# A Minibinder Against UPF0235 Protein E6J17_04835

The target is UPF0235 protein E6J17_04835, from the Terrabacteria group.

Target sequence: MTENEVRFAVRLTPRGGSDAVEGVVDGVLRARVAAPPVEGAANQALLRLLADELGVARRAVRLVAGAAGRQKLVVVEGMTPGEVLARWPGLRV

Binder sequence, the first reference: MLTLAEKLRRAAEEIAARYRALVRPGLSLREKAALYQAFADEAVDARDGFYEEADRTGAYDKEEIRITFRRLRKEFFPAFYRLLNR

A model of the two together, with the target as the first chain:
Amino acid sequence: MTENEVRFAVRLTPRGGSDAVEGVVDGVLRARVAAPPVEGAANQALLRLLADELGVARRAVRLVAGAAGRQKLVVVEGMTPGEVLARWPGLRV
Amino acid sequence: MLTLAEKLRRAAEEIAARYRALVRPGLSLREKAALYQAFADEAVDARDGFYEEADRTGAYDKEEIRITFRRLRKEFFPAFYRLLNR
Repeated sequence: MTENEVRFAVRLTPRGGSDAVEGVVDGVLRARVAAPPVEGAANQALLRLLADELGVARRAVRLVAGAAGRQKLVVVEGMTPGEVLARWPGLRV
Repeated sequence: MLTLAEKLRRAAEEIAARYRALVRPGLSLREKAALYQAFADEAVDARDGFYEEADRTGAYDKEEIRITFRRLRKEFFPAFYRLLNR
């Protein structure tokens, strides 16, 4: 029973410069990260960004699917769906 | 006695200073990526230590940790990224 576990989709846009959550479109979180162009670096930068934005420990945020593509499925532990929706209204959780 | 914001900034500055000292001309792309990831991971681990202390002692407001670290991350992570790519 994982009542404090939330899953949601993220579309990651590869861009240099900075990390940001850019909003929600059609139930999907849009995010941008600055990461070296090395395998897995963008995924790790994304997970760090999401943990920071949600105020949870880094280990509470994991990638479930989409490691190779821009469309990601992320799981967050230690938050309710309502808490995530309060931060990102419109997100399909 | 340092405030939470002062403690977080001090930690970020100490981490950034250590990683900045490792940057030099001629680093490979893979070496740059390893440095950036180590820097970012250590900074987040330090933040997570503040969350753990908040849980243990009740001394810190977790929302204040989040907001303060978010500001520090926006300052320090891009700066280190630019240094690696100069």

Every structure here is a computer model, and every verdict on binding is a prediction calculated from such modelled interfaces, not a measurement.

## Alanine in place of Gln37, lysine in place of Arg70

This variant carries two substitutions, one on the binder's second helix and one on its third, and it ranks higher than the reference. Gln37 rests against the target's Ala41; the smaller Ala37 only grazes the target's Arg48. Arg70 packs on the target's Glu53 and forms a salt bridge with it, and Lys70 keeps the salt bridge. Nearby, binder Arg73 loses its salt bridges with the target's Asp52 and Glu53, so the contacts alone do not account for the gain. Lysine probably suits position 70 because it preserves the positive charge facing Glu53, but the two changes are not separated. Both carry forward into the new reference.

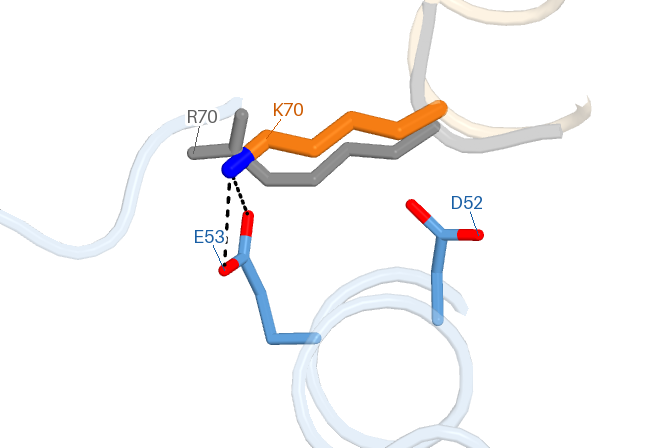
Lysine (orange) in place of Arg70 (gray) on the binder, with the target's Asp52 and Glu53 in blue. Dashes in these pictures mark polar contacts in a single prediction; the text goes by what most predictions agree on, which may be fewer bonds.

## Glutamate in place of Tyr36

With glutamate at position 36, on the binder's second helix, computed binding goes down sharply. Tyr36 lays its aromatic ring against the target's Pro36. For Glu36 the model finds no placement it can trust, so its contacts cannot be read. A likely reason for the loss is that a charged, non-aromatic side chain is a poor partner for a nonpolar proline. The reference keeps its tyrosine.

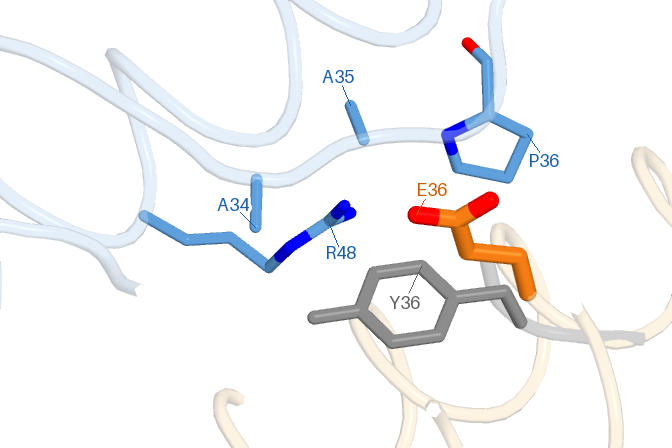
Glutamate in place of Tyr36, laid onto the earlier design's pose, with the target's Ala34, Ala35, Pro36 and Arg48.

## Phenylalanine in place of Asp48, lysine in place of Tyr51

These two substitutions sit about one helical turn apart on the binder's second helix, and together they are strongly disfavored by the calculation. In the reference, Asp48 packs on the target's Ala57, and its side chain hydrogen-bonds to the backbone of the target's Arg58. Tyr51 packs on the target's Gly55 and Val56. Neither new side chain settles into a dependable modelled position. Phenylalanine cannot replace the hydrogen bond made by Asp48, and lysine lacks the aromatic ring of Tyr51; either loss may contribute, and the pair does not show which matters more. The reference is unchanged.

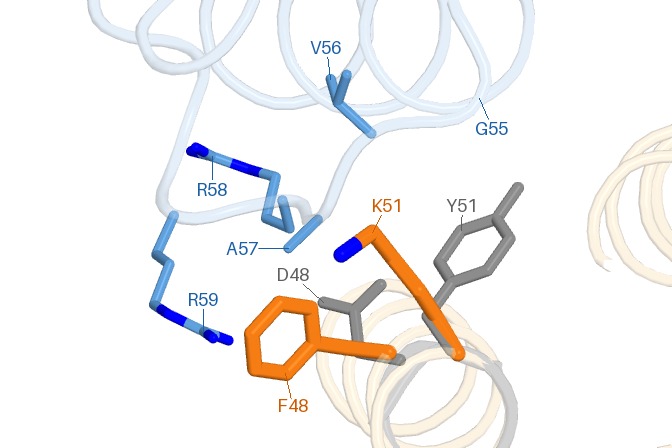
Phenylalanine in place of Asp48 and lysine in place of Tyr51, laid onto the earlier design's pose, with the target's Gly55, Val56, Ala57, Arg58 and Arg59.

## Glutamate in place of Leu29

Glutamate at position 29, near the start of the binder's second helix, makes the modelled interaction weaker. Leu29 packs on the target's Pro37 and Val38, a small nonpolar patch. Glu29 still reaches both residues but touches them only lightly. The probable cause is a mismatch in polarity: a charged group gains little from proline and valine. Leucine stays in the reference.

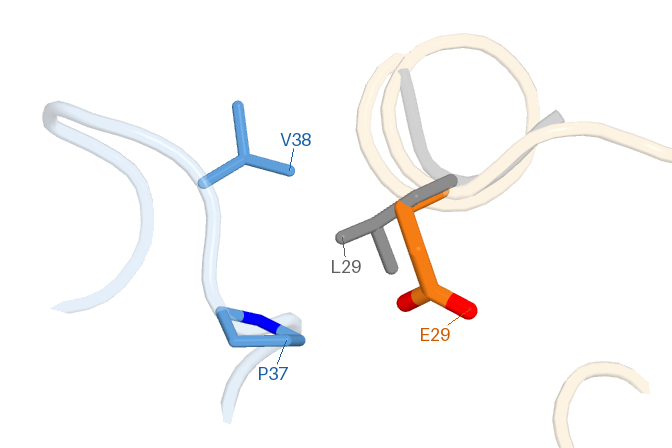
Glutamate in place of Leu29, with the target's Pro37 and Val38.

## Lysine in place of Arg66

Lysine at position 66, on the binder's third helix, ranks far lower than the arginine it replaces. Arg66 packs on the target's Gly55 and Arg87, even though Arg87 carries the same charge. Lys66 has no confidently modelled position. Since lysine is also long and positive, charge by itself does not seem to be what this site needs; arginine's broader, flatter end group may pack better here. The reference retains Arg66.

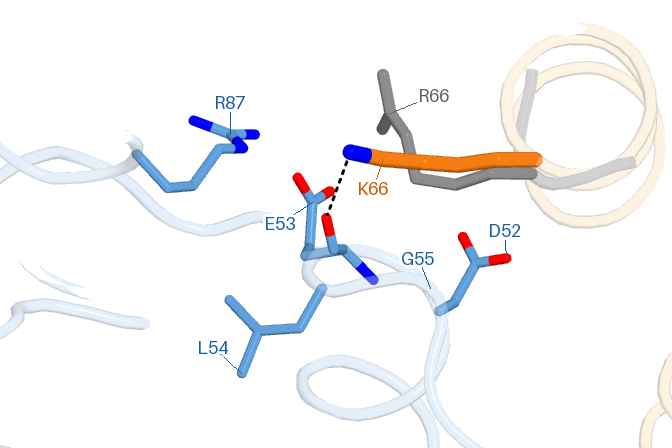
Lysine in place of Arg66, with the target's Asp52, Glu53, Leu54, Gly55 and Arg87.

## Glutamate in place of Ala40, phenylalanine in place of Arg73

One substitution falls on the binder's second helix and the other on its third, and the pair brings a large drop in computed binding. Ala40 packs on the target's Arg48. Arg73 packs on the target's Asp19 and Leu49 and holds a salt bridge with Asp19. The model places neither replacement reliably. Phenylalanine has no charge with which to answer Asp19, which may explain part of the loss, but the share due to Glu40 is unknown. Neither change is kept.

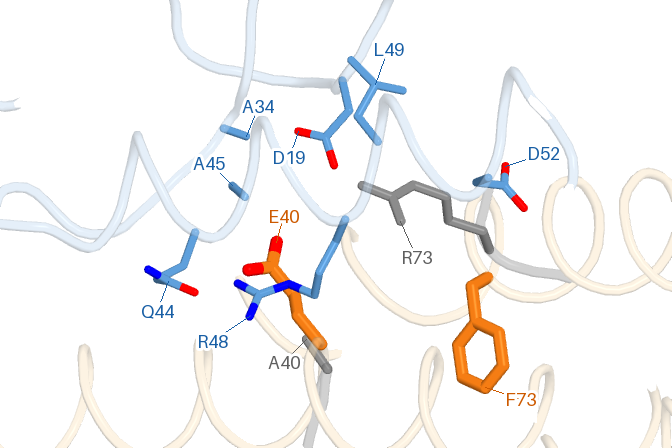
Phenylalanine in place of Arg73 and glutamate in place of Ala40, laid onto the earlier design's pose, with the target's Asp19, Ala34, Gln44, Ala45, Arg48, Leu49 and Asp52.

## Serine in place of Arg66

Position 66 is revisited with a small polar residue, and the calculation again disfavors the variant by a wide margin. Where Arg66 packs on the target's Gly55 and Arg87, Ser66 makes only slight contact with Asp52 and Gly55. Binder Lys70 shifts too: it packs on the target's Asp52 and its side chain hydrogen-bonds to the backbone of Glu53, but it gives up its salt bridge with Glu53 and comes near the like-charged Arg87. Serine is probably too short to fill arginine's place. Arg66 remains in the reference.

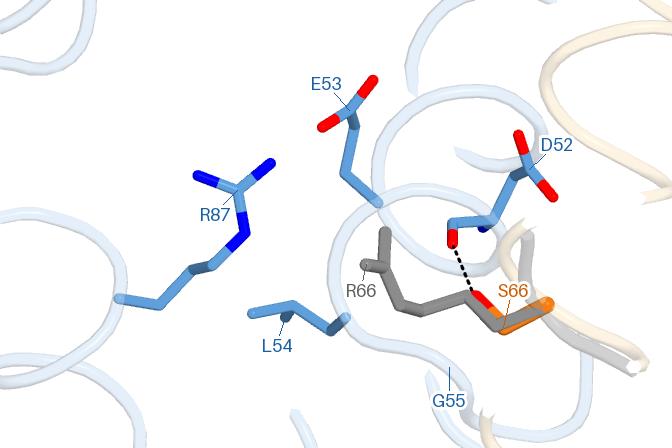
Serine in place of Arg66, with the target's Asp52, Glu53, Leu54, Gly55 and Arg87.

## Aspartate in place of Glu52

Shortening the acidic side chain at position 52, on the binder's second helix, is favored by the calculation. Glu52 forms a salt bridge with the target's Arg59, whereas Asp52 shows no steady contact with the target in this model. The negative charge is preserved, but the listed contacts do not explain why the variant ranks higher. Aspartate joins the reference.

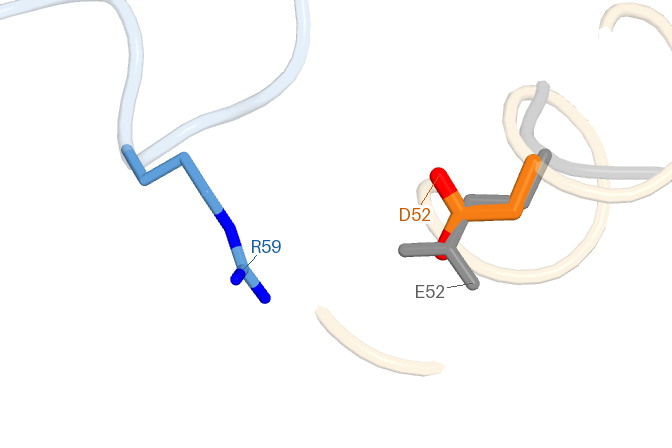
Aspartate in place of Glu52 on the binder, with the target's Arg59.

## Valine in place of Leu29, valine in place of Asp41

Two valines enter the binder's second helix here, and the modelled interaction becomes much weaker. Leu29 packs on the target's Pro37 and Val38, while Asp41 forms a salt bridge with the target's Arg48. Neither valine is placed with confidence. An uncharged residue at 41 cannot pair with Arg48, which is a plausible source of loss; valine at 29 is nonpolar but smaller than leucine, and its own effect cannot be isolated. The reference keeps Leu29 and Asp41.

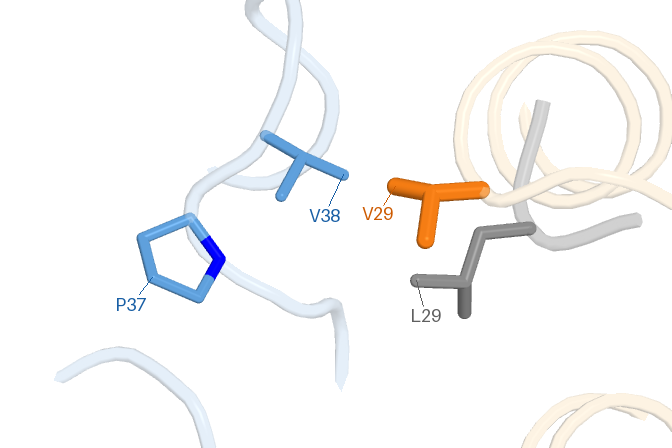
Valine in place of Leu29, with the target's Pro37 and Val38.

## Isoleucine in place of Ala11

This substitution lies on the binder's first helix, away from the target, and the variant ranks higher than the reference. Neither Ala11 nor Ile11 makes steady contact with the target, so the interface offers no direct explanation. An effect within the binder itself is possible, but the contacts cannot confirm it. Isoleucine is carried forward.

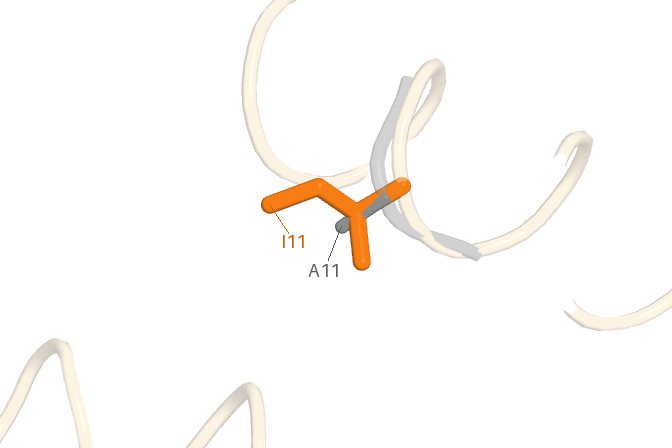
Isoleucine in place of Ala11, with no target residue close enough to be drawn.

## Tryptophan in place of Tyr81

With tryptophan at position 81, on the binder's third helix, computed binding goes down. Tyr81 packs on the target's Ala34, Ala35 and Pro36, and its side chain hydrogen-bonds to the backbone of Ala35. Trp81 packs on Pro36 alone, and binder Tyr36 loses its own packing on that proline. The larger ring may crowd the proline that the two tyrosines share, so aromatic character alone does not satisfy this site. Tyr81 stays.

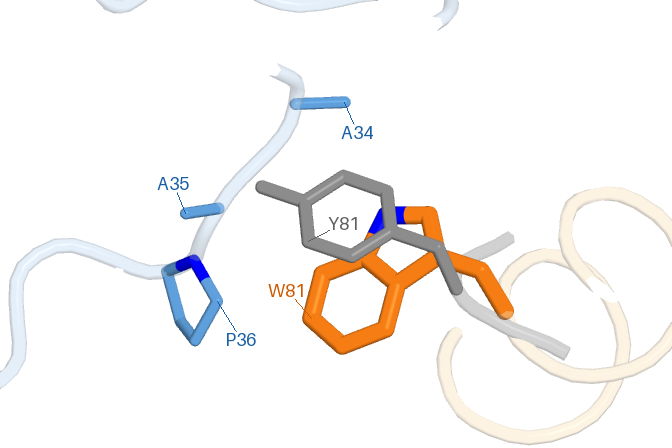
Tryptophan in place of Tyr81 on the binder, with the target's Ala34, Ala35 and Pro36.

## Glutamate in place of Leu29, glutamine in place of Arg86

Glutamate returns to position 29, now joined by a change in the binder's terminal loop, and the variant ranks lower. Glu29 again only brushes the target's Pro37 and Val38, where Leu29 packs. Position 86 makes no steady target contact with either residue. The polarity mismatch at 29 is the likelier cause, though this pair cannot establish it alone. The reference is kept as it was.

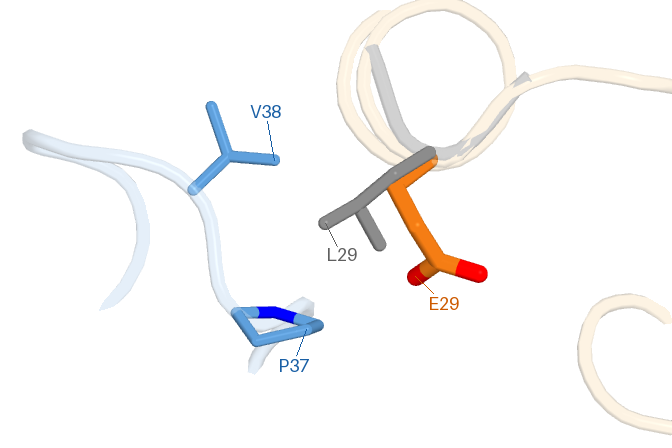
Glutamate in place of Leu29 on the binder, near the target's Pro37 and Val38.

## Alanine in place of Lys32

Alanine at position 32, on the binder's second helix, produces a large fall in computed binding. Lys32 makes only light contact with the target's Pro36, and Ala32 makes no steady contact. The larger differences lie elsewhere on the binder: Leu29 no longer packs on the target's Val38, Tyr36 leaves Pro36, and Phe69 leaves Asp52. Lys32 may therefore help the surrounding interface hold its arrangement, although its own contact does not show how. The reference retains the lysine.

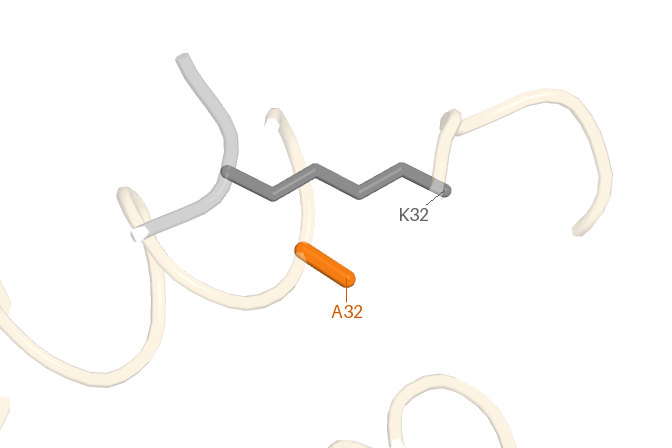
Alanine in place of Lys32, with no target residue close enough to be drawn.

## Glutamate in place of Leu29, in the current reference

Made alone in a reference that now contains Asp52 and Ile11, glutamate at position 29 is strongly disfavored. The contact change is the familiar one: Leu29's packing on the target's Pro37 and Val38 gives way to a light touch. The same inference applies, that a charged side chain poorly matches a nonpolar patch. Leucine holds its place.

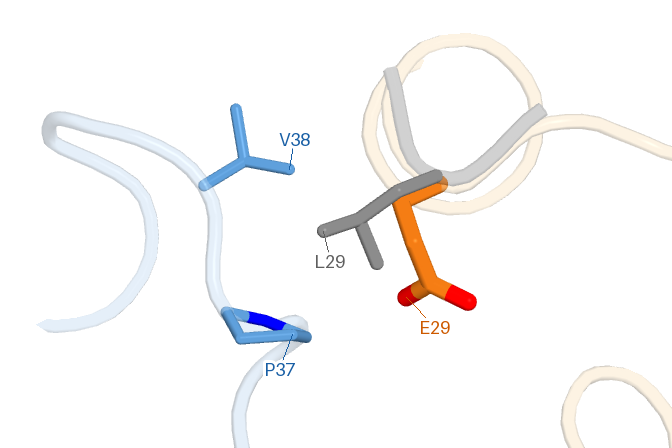
The binder's Leu29 replaced by glutamate, with the target's Pro37 and Val38.

## Glutamate in place of Leu29, methionine in place of Ala43

Both substitutions are on the binder's second helix, and the modelled interaction again gets much weaker. Glu29 barely meets the target's Pro37 and Val38. Position 43 has no steady target contact as alanine or as methionine, so there is no visible sign that the larger nonpolar residue compensates for the lost leucine packing. Neither change enters the reference.

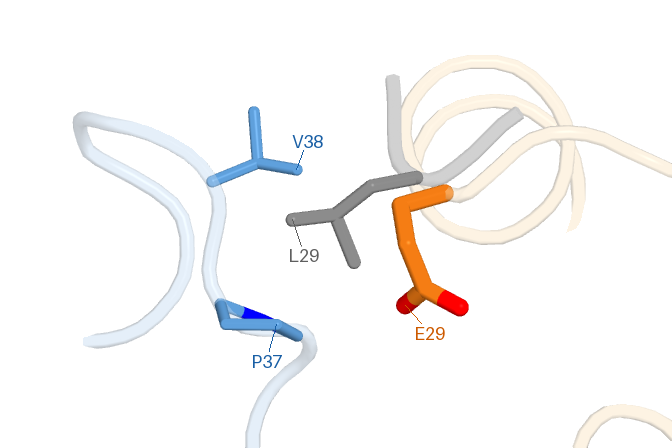
Glutamate at position 29 in place of leucine, with the target's Pro37 and Val38.

## Valine in place of Thr68

Valine at position 68, on the binder's third helix, leaves computed binding essentially level. Neither Thr68 nor Val68 has steady contact with the target, which fits the neutral result. The reference keeps threonine.

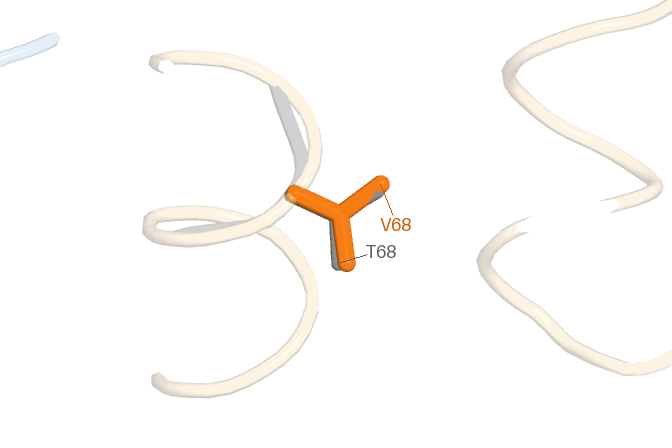
Valine in place of Thr68, with no target residue close enough to be drawn.

## Glutamate in place of Leu29, isoleucine in place of Lys74

This pair spans the binder's second and third helices, and it ranks about level with the reference. Glu29 still touches the target's Pro37 and Val38 only lightly, and binder Arg73 loses its salt bridge with the target's Asp19. Position 74 has no steady target contact before or after. Since glutamate alone at 29 ranks far lower in this same reference, Ile74 may offset the loss, but the contacts do not show how, and Ile74 is not tested by itself. The reference does not change.

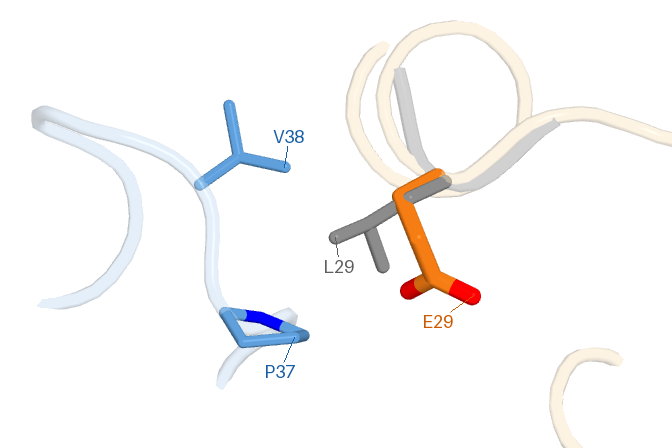
Glutamate replacing Leu29, beside the target's Pro37 and Val38.

## Alanine in place of Arg66

Alanine at position 66 is disfavored by the calculation. Arg66's packing on the target's Gly55 and Arg87 shrinks to slight contact with Asp52 and Gly55. Binder Tyr51 gains packing on the target's Ala57, but this does not make up the difference. As with serine, the side chain is probably too small to replace arginine's packing. Arg66 stays.

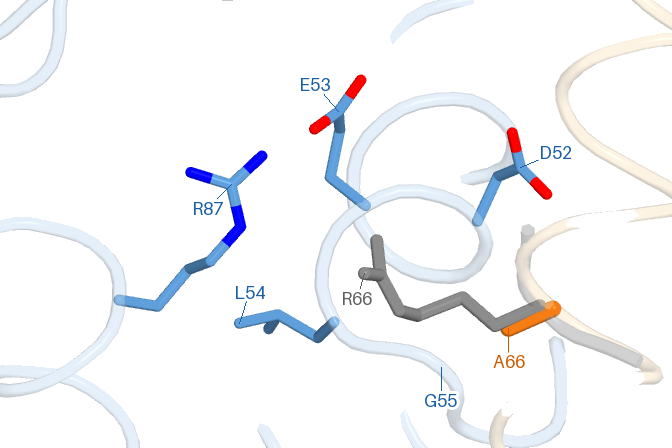
Alanine in place of Arg66, with the target's Asp52, Glu53, Leu54, Gly55 and Arg87.

## The best-ranked design

The best design carries alanine at 37, lysine at 70, aspartate at 52 and isoleucine at 11, and it ranks far higher than the first reference. Its interface is modelled with confidence. Here Asp52 does form a salt bridge with the target's Arg59, and Arg73 pairs with the target's Asp19, Asp52 and Glu53.

Best design sequence: MLTLAEKLRRIAEEIAARYRALVRPGLSLREKAALYAAFADEAVDARDGFYDEADRTGAYDKEEIRITFKRLRKEFFPAFYRLLNR

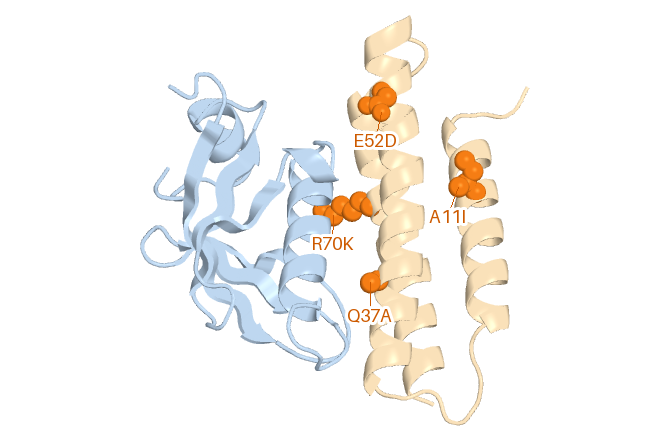
The whole complex, target in pale blue and binder in pale orange, with the side chains that differ from the first sequence shown as orange spheres.

## What this target wants from a binder

The predictions favor a binder whose second and third helices match two kinds of surface. The first is the nonpolar stretch from Ala34 to Val38 of the target. Leucine at binder position 29 suits Pro37 and Val38; glutamate there loses ground in every variant except the one that also carries Ile74. Tyrosine suits position 36, where glutamate fares far worse, and position 81, where even tryptophan is a step down. Lys32 is also worth keeping, though its contacts only partly suggest why.

The second surface is charged. The target's Asp19, Asp52 and Glu53 favor positive side chains, supplied by Arg73 and Lys70, with Arg47 also pairing with Asp52 in the best model. The target's Arg48 and Arg59 are met by the binder's Asp41 and Asp52. Losing the charge at 41 or 73 accompanies large predicted losses, but only in paired substitutions, so the individual effects remain uncertain. The same caution covers Asp48 and Tyr51, which face the target's Gly55 to Arg58 and are changed only together.

Arg66 is the clearest case of a specific requirement: lysine, serine and alanine all rank lower, so neither a positive charge nor a small side chain is enough. Ala33, Val44, Arg47 and Phe69 also contact the target, but no variant tests them.

What the predictions advise against is placing charge on the proline and valine patch, trimming Arg66, or swapping one aromatic residue for another on the assumption that they are equivalent. Positions away from the target deserve attention too: isoleucine at 11 ranks higher without touching it, while valine at 68 makes no real difference.